# Shaping a minibinder against a Tsukamurella histidine phosphatase

The target is a histidine phosphatase family protein from Tsukamurella. Its site centres on an exposed strand edge, flanked by helices and loops that carry both hydrophobic and charged side chains.

Target sequence: MTVLALMRHGEAGMSIPDEVRPITENGRYQARRSAEWLAEQGLEPDHALVSFARRTVETFHATGLRCPMTATEELYECPGRRVLDEINGVPGDVPVLLVVAHFPGLPEAAAELDPRAELPGFSPGTVVLLDLDDGPATPGSGRLRAWFTP

Starting minibinder, 71 residues: MEIPVDTTRVYTIKVVRPEGVIFRTDALISRKRLLETGWLQVLARDVRTGKRKEFMALDPAPLIVEPAKHQ

This is the structural model for those sequences.
């Protein structure tokens, strides 16, 4: 069983092209707060799967987490179905998987995993925890555990 | 610190845990660096999909980079 943490990147500034938009000082603070909350939940991510964008990568680093990270273009502003596909591409038994990505793909993925959940608004830095069933991440295979908005 | 890499050679990049391999990617590497923060960074392009990937690990042991075994 995997604990899935879905985190929206911290507040981002403006830039062109979109993929190089940096997070703001407040965005860094948001990432730090959300990581502190994860630690308060007794969770230490074993791997981070991150969108290939400056703001999502900067968010991961601002968390201060020390787990290995893989950034991929497949997660860049993708719909929720793609988020699930990327989660399912992680082989084996990662106990705690962190995904740092974007709105609206993250709430879409969460809603597919737990259709009955009352999800937060996913403002910047929000992190949502789901307990996943053994096997593939498929519609209905998750249960919302908790969430935090920094 | 820049770490020399042959940008024309395909490498197998593995992200590993004590329990096994988390990711395995065959890629062309554009850059390999040991950052002042201690993170090992590998910037790569997946040869099967053409998509860019970035791998980072704080301890070099979780990130294995070796020439691909192709015939």
């Amino acid at each position: 069983m995997t604990v899935l943490a879905l985190m929206r990147h911290g507040e981002a500034g403006m830039s062109i092209p979109d993929e190089v938009r940096p997070i703001t000082e407040n965005g860094r603070y948001q990432a730090r707060r959300s990581a502190e909350w994860l630690a308060e939940q007794g969770l230490e991510p074993d791997h981070a799967l991150v969108s290939f964008a400056r703001r999502t990568v900067e968010t991961f680093h601002a968390t201060g987490l020390r787990c290995p990270m893989t950034a991929t273009e497949e997660l860049y502003e993708c719909p929720g179905r793609r988020v699930l596909d990327e989660i399912n591409g992680v082989p084996g038994d990662v106990p705690v998987l962190l995904v740092v990505a974007h709105f609206p793909g993250l709430p879409e993925a969460a809603a597919e995993l737990d259709p009955r959940a009352e999800l937060p608004g996913f403002s910047p830095g929000t992190v949502v925890l789901l307990d996943l069933d053994d096997g593939p991440a498929t519609p209905g295979s998750g249960r919302l555990r908790a969430w935090f908005t920094p | 610190m820049e770490i020399p890499v042959d940008t024309t050679r395909v490498y197998t990049i593995k992200v590993v845990r004590p329990e096994g391999v988390i990711f395995r990617t065959d890629a062309l590497i554009s850059r390999k660096r040991l950052l002042e923060t201690g993170w090992l960074q590998v910037l790569a392009r997946d040869v099967r999909t053409g998509k860019r990937k970035e791998f980072m690990a704080l301890d070099p042991a979780p990130l294995i980079v070796e020439p691909a075994k192709h015939q």

All structures and binding outcomes here are computed predictions, not measurements.

At the start, the binder's fourth strand runs along that edge, with R52, E54 and M56 making backbone hydrogen bonds to target E73, A71 and M69, respectively. Binder W39 meets target F60 and R66, while binder V15, I22 and F23 gather around target H47. Each design is made from, and compared with, the best so far, called the parent.

## 1. R52N

Q: How does R52N affect the thermodynamic favourability of binding?

A: It is predicted to go down. Binder R52, on the fourth strand, lies against target F52 and forms a salt bridge with target E73. With asparagine, the binder cannot be placed confidently. A short, neutral side chain probably lacks the reach and charge this acidic corner favours. The parent stays.

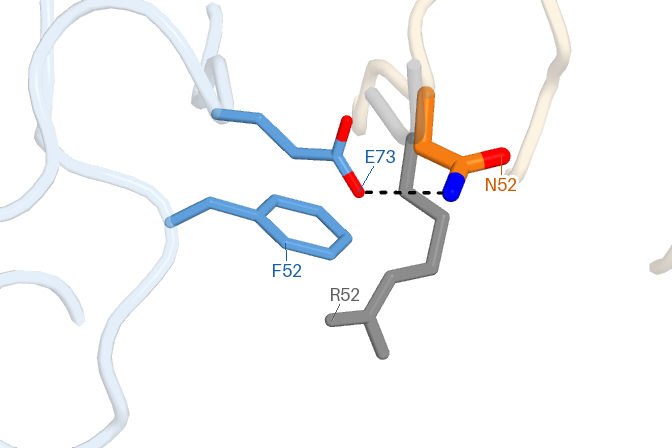
R52N beside target F52 and E73, with the old side chain gray, the new one orange and target residues blue. Here and below, any dashes link polar atoms that lie close in one sampled model; the description keeps to bonds found in a majority of the models.

## 2. F55T

Q: What does F55T do to affinity for the target?

A: It greatly reduces predicted affinity. Binder F55 rests against target T70 in the middle of the paired strands, and the variant has no dependable bound arrangement. Threonine suits strands, so the likely cost is losing the aromatic ring. The replacement is dropped.

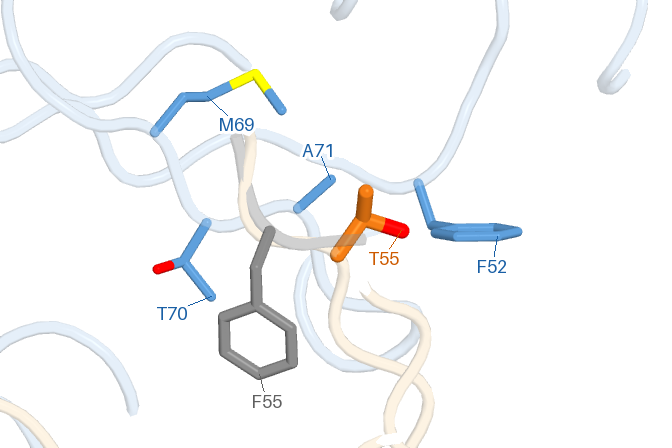
F55T, overlaid on the parent's pose, near target F52, M69, T70 and A71.

## 3. R17Q/F55Y

Q: What is the expected binding outcome of R17Q/F55Y relative to the parent?

A: Likely impaired. Glutamine removes the charge that pairs binder R17, on the first strand, with target D46. Tyrosine adds a hydroxyl to the ring beside target T70. The binder's placement becomes uncertain, and either replacement could be responsible. Neither is kept.

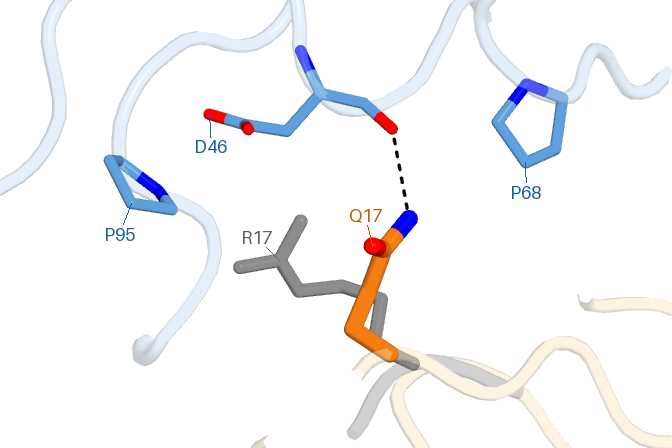
R17Q with target D46, P68 and P95.

## 4. R17Y/E54P

Q: Would R17Y/E54P hurt how this binder sticks to the target?

A: Yes, it is predicted to hurt badly. No reliable complex emerges. Proline lacks the backbone NH used in strand pairing, so it may disrupt the link from binder position 54 to target A71. Tyrosine also cannot form the salt bridge to target D46, leaving the blame unresolved. The parent stands.

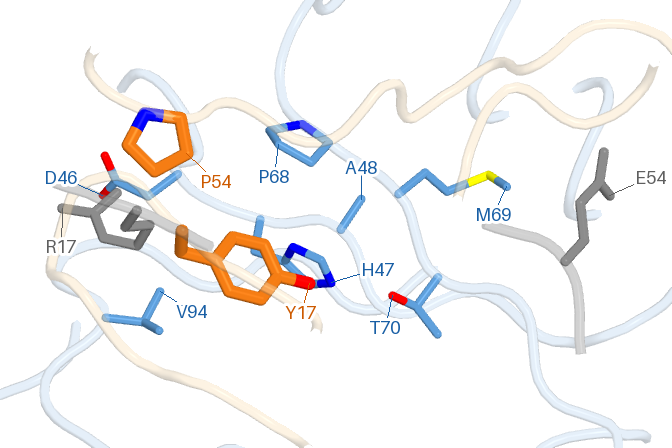
R17Y/E54P, overlaid on the parent's pose, near target D46, H47, M69 and T70.

## 5. E19D/E54I

Q: In short, what is the expected effect of E19D/E54I on binding?

A: It is expected to enhance binding. Binder I54 keeps the backbone bond to target A71 and the contact with target F52, and nestles against A71 instead of M69. Binder loop residue 19 only grazes target D93, before and after. A hydrophobic, strand-friendly isoleucine plausibly suits this patch better than glutamate, though its effect is not isolated. Both replacements carry forward.

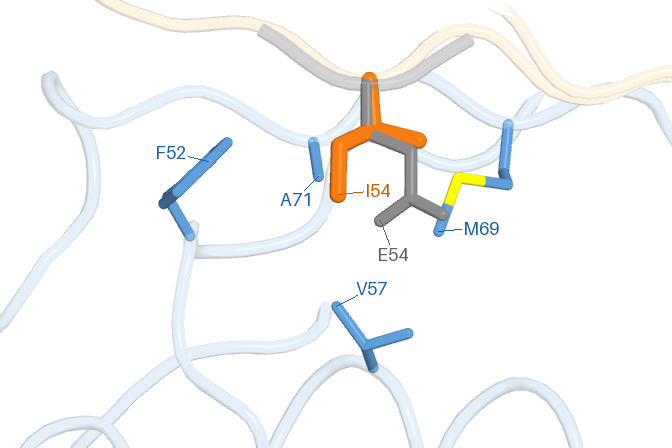
E54I among target F52, V57, M69 and A71.

## 6. V15G/K53Y

Q: Does V15G/K53Y bind the target better or worse than the parent?

A: Much worse, by prediction. In the parent, binder V15 on the first strand touches target H47, and binder K53 on the fourth touches target T72. The variant finds no convincing position. Glycine may loosen its strand, or tyrosine may fit poorly where flexible lysine sits. Both are discarded.

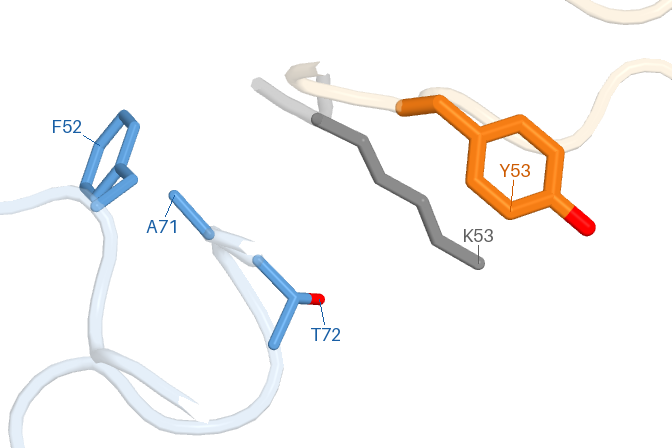
K53Y beside target F52, A71 and T72.

## 7. R17K/I54Y

Q: How is the favourability of binding affected by R17K/I54Y?

A: It is predicted to fall steeply. Although still positive, binder K17 loses arginine's salt bridge to target D46 and contact with P95, merely brushing D93. Binder Y54 keeps isoleucine's partners, target F52 and A71. The lost bridge is a plausible cause, but tyrosine's bulk may contribute. The parent is unchanged.

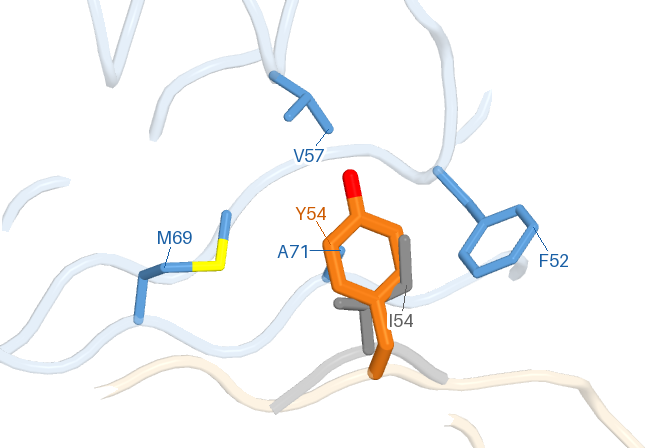
I54Y among target F52, V57, M69 and A71.

## 8. P62E

Q: What does P62E do to affinity?

A: It raises predicted affinity substantially. Binder P62, in a loop, hardly reaches target P68, whereas glutamate settles against it. Binder V15 and R17 also gain contact with P68, although some packing elsewhere is lost, including that of binder F23 with target L49. No new salt bridge appears, so the benefit may come from longer reach or release of proline's backbone constraint. This design becomes the parent.

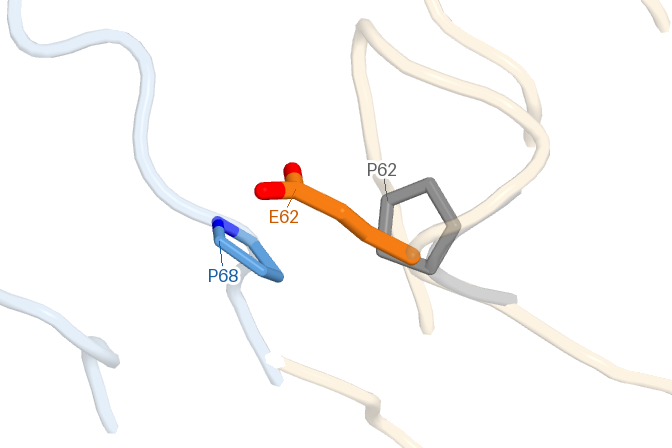
P62E next to target P68.

## 9. V21R

Q: Relative to the parent, what outcome is expected for V21R?

A: Binding is likely to be severely impaired. Binder V21, on the second strand, only skims target P91. Arginine reaches target G92, but binder R17 loses its salt bridge with target D46 and its contact with P68. The added bulk and positive charge may displace R17. Valine stays.

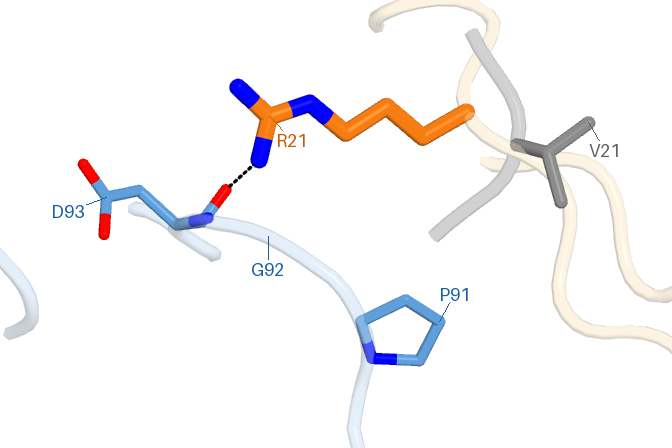
V21R near target P91, G92 and D93.

## 10. V21A/I54A

Q: Would V21A/I54A weaken the binder's hold?

A: Yes, it is predicted to weaken it greatly. Binder A54 retains the backbone bond to target A71 but loses target F52, while binder A21 makes no lasting contact. Binder R17 and I22 also part from target D46 and H47, respectively. Backbone pairing seems insufficient without side-chain support, though the replacements' shares are unknown. Neither carries forward.

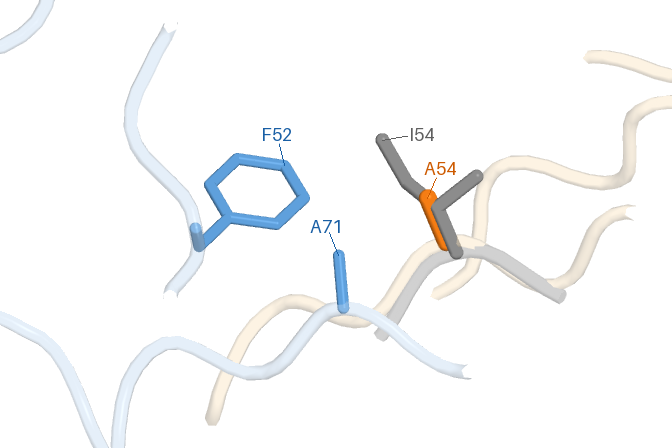
I54A beside target F52 and A71.

## 11. W39F

Q: Briefly, what effect should W39F have on binding?

A: It is expected to diminish binding sharply. Binder W39, on the third strand, spans target F60, H61 and R66, while phenylalanine reaches only F60. This surface apparently needs the breadth of tryptophan's fused rings. The parent keeps W39.

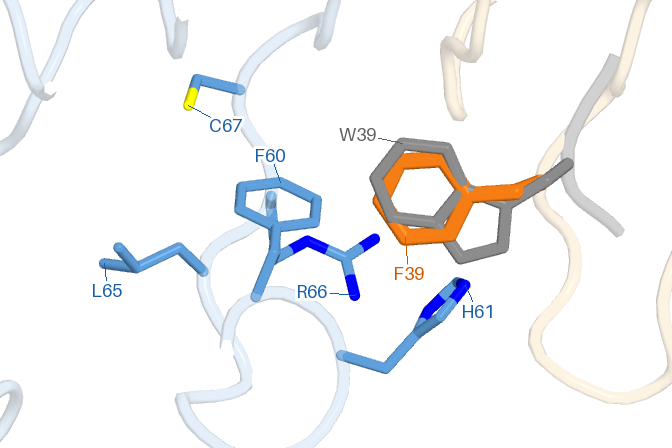
W39F with target F60, H61, L65, R66 and C67.

## 12. R17D/L58Y

Q: Does R17D/L58Y bind better or worse than the parent?

A: Far worse; predicted binding drops. Binder D17 loses arginine's hold on target D46 and P68, while binder loop residue 58 still touches target R66 as tyrosine. A negative charge near acidic D46 is the likelier problem, but the pair does not establish that. Both are dropped.

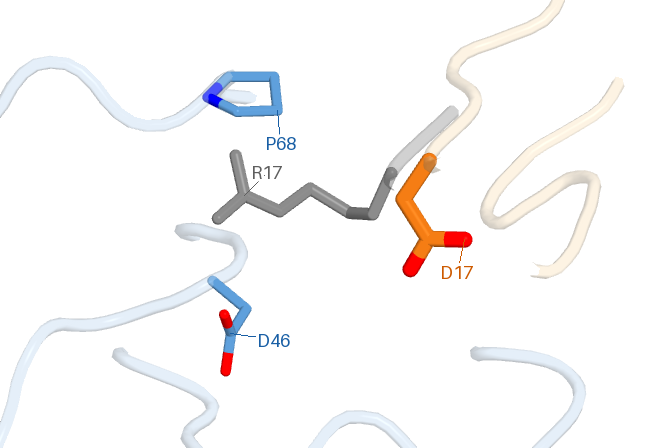
R17D near target D46 and P68.

## 13. P18L/F23Q

Q: How does the favourability of binding respond to P18L/F23Q?

A: It is predicted to go up. Binder L18 reaches target P95 from a loop where proline has no stable contact. On the second strand, binder Q23 gives up phenylalanine's contact with target V90, keeps H47 and T70, and adds a hydrogen bond to T70. The new hydrophobic contact, the polar pairing or both may explain the gain. Both replacements enter the parent.

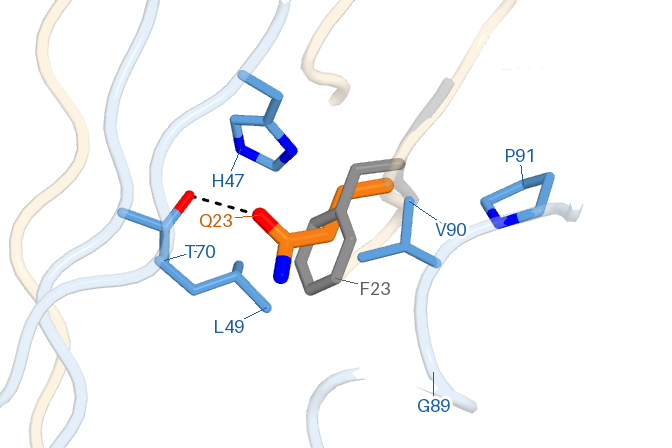
F23Q among target H47, L49, T70 and V90.

## 14. V15L/A57W

Q: What happens to affinity with V15L/A57W?

A: Predicted affinity falls a long way. Binder V15 sits against target H47 and P68, and binder A57, on the fourth strand, lies just within reach of P68. Enlarging both leaves no trustworthy bound structure, perhaps through crowding around that proline. The parent stays.

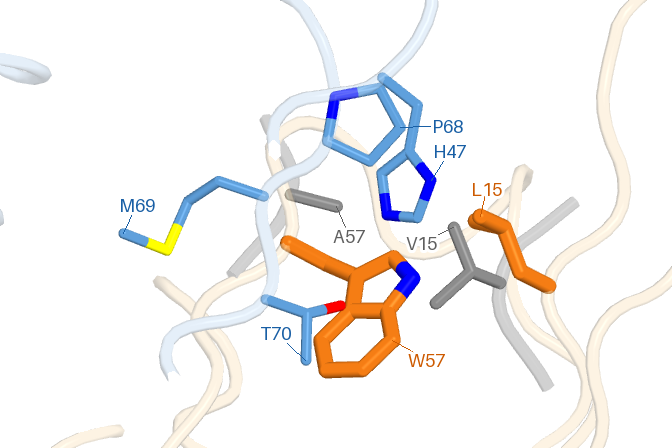
V15L/A57W, overlaid on the parent's pose, near target H47, P68, M69 and T70.

## 15. R52Y/K53G

Q: What binding outcome is expected for R52Y/K53G against the parent?

A: Likely much impaired. Binder Y52 preserves contact with target F52 and the backbone bonding to target E73, but loses the salt bridge. Binder G53 all but loses lysine's contact with target T72 and may make the strand too flexible. Either change could matter, and neither is retained.

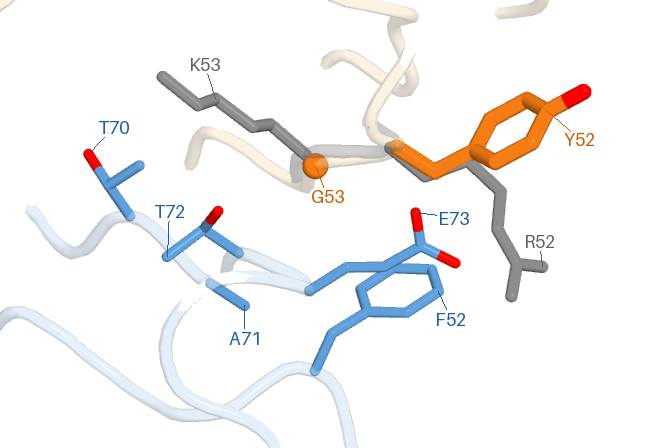
R52Y/K53G alongside target F52, T72 and E73.

## 16. K51R/F55V

Q: Would K51R/F55V hurt the binder's grip on the target?

A: Yes, it is predicted to hurt severely. In the parent, binder K51 meets target E73 and E74, and binder F55 covers target T70. The variant cannot be positioned reliably. Arginine preserves the charge, whereas valine removes the ring, as F55T does. That points toward position 55 without clearing K51R. The parent stands.

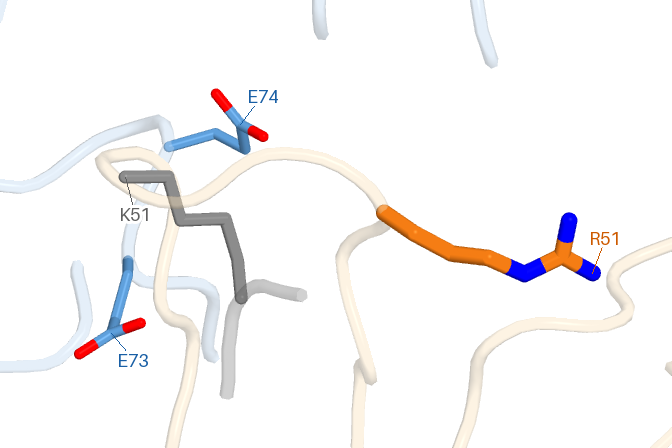
K51R, overlaid on the parent's pose, beside target E73 and E74.

## The resulting binder

Design 13 is the best overall. It carries P18L/E19D/F23Q/E54I/P62E, has a confidently modelled interface, and is predicted to bind far better than the start.

Final sequence: MEIPVDTTRVYTIKVVRLDGVIQRTDALISRKRLLETGWLQVLARDVRTGKRKIFMALDPAELIVEPAKHQ

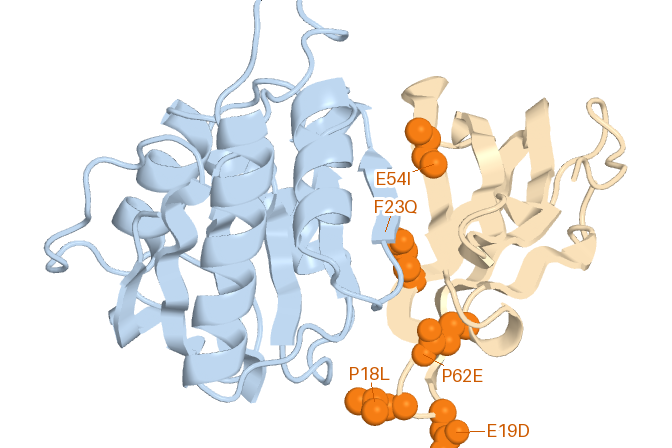
The whole final complex, with the target pale blue, the binder pale orange and side chains that differ from the start as orange spheres.

## What this target wants from a binder

The predictions favour a binder strand that pairs with target M69, A71 and E73 and supports that pairing with its side chains. Along it, they favour arginine at binder position 52 for target E73, a medium-sized hydrophobic residue such as isoleucine at 54 for target F52, and phenylalanine at 55 for target T70.

Around that strand, they favour a broad tryptophan at binder position 39 across target F60, H61 and R66, and glutamate over proline at binder position 62, beside target P68. Binder R17 also appears important, since its salt bridge to target D46 disappears in several much poorer designs. Hydrophobic L18 and hydrogen-bonding Q23 on the binder are favoured as a pair, facing target P95 and T70.

The predictions argue against shortening and neutralising binder R52, shrinking the aromatics at 39 or 55, and placing arginine at 21. Less certainly, because the evidence comes from paired replacements, they disfavour proline or glycine in the contacting strands, and added bulk at binder positions 15 and 57 together.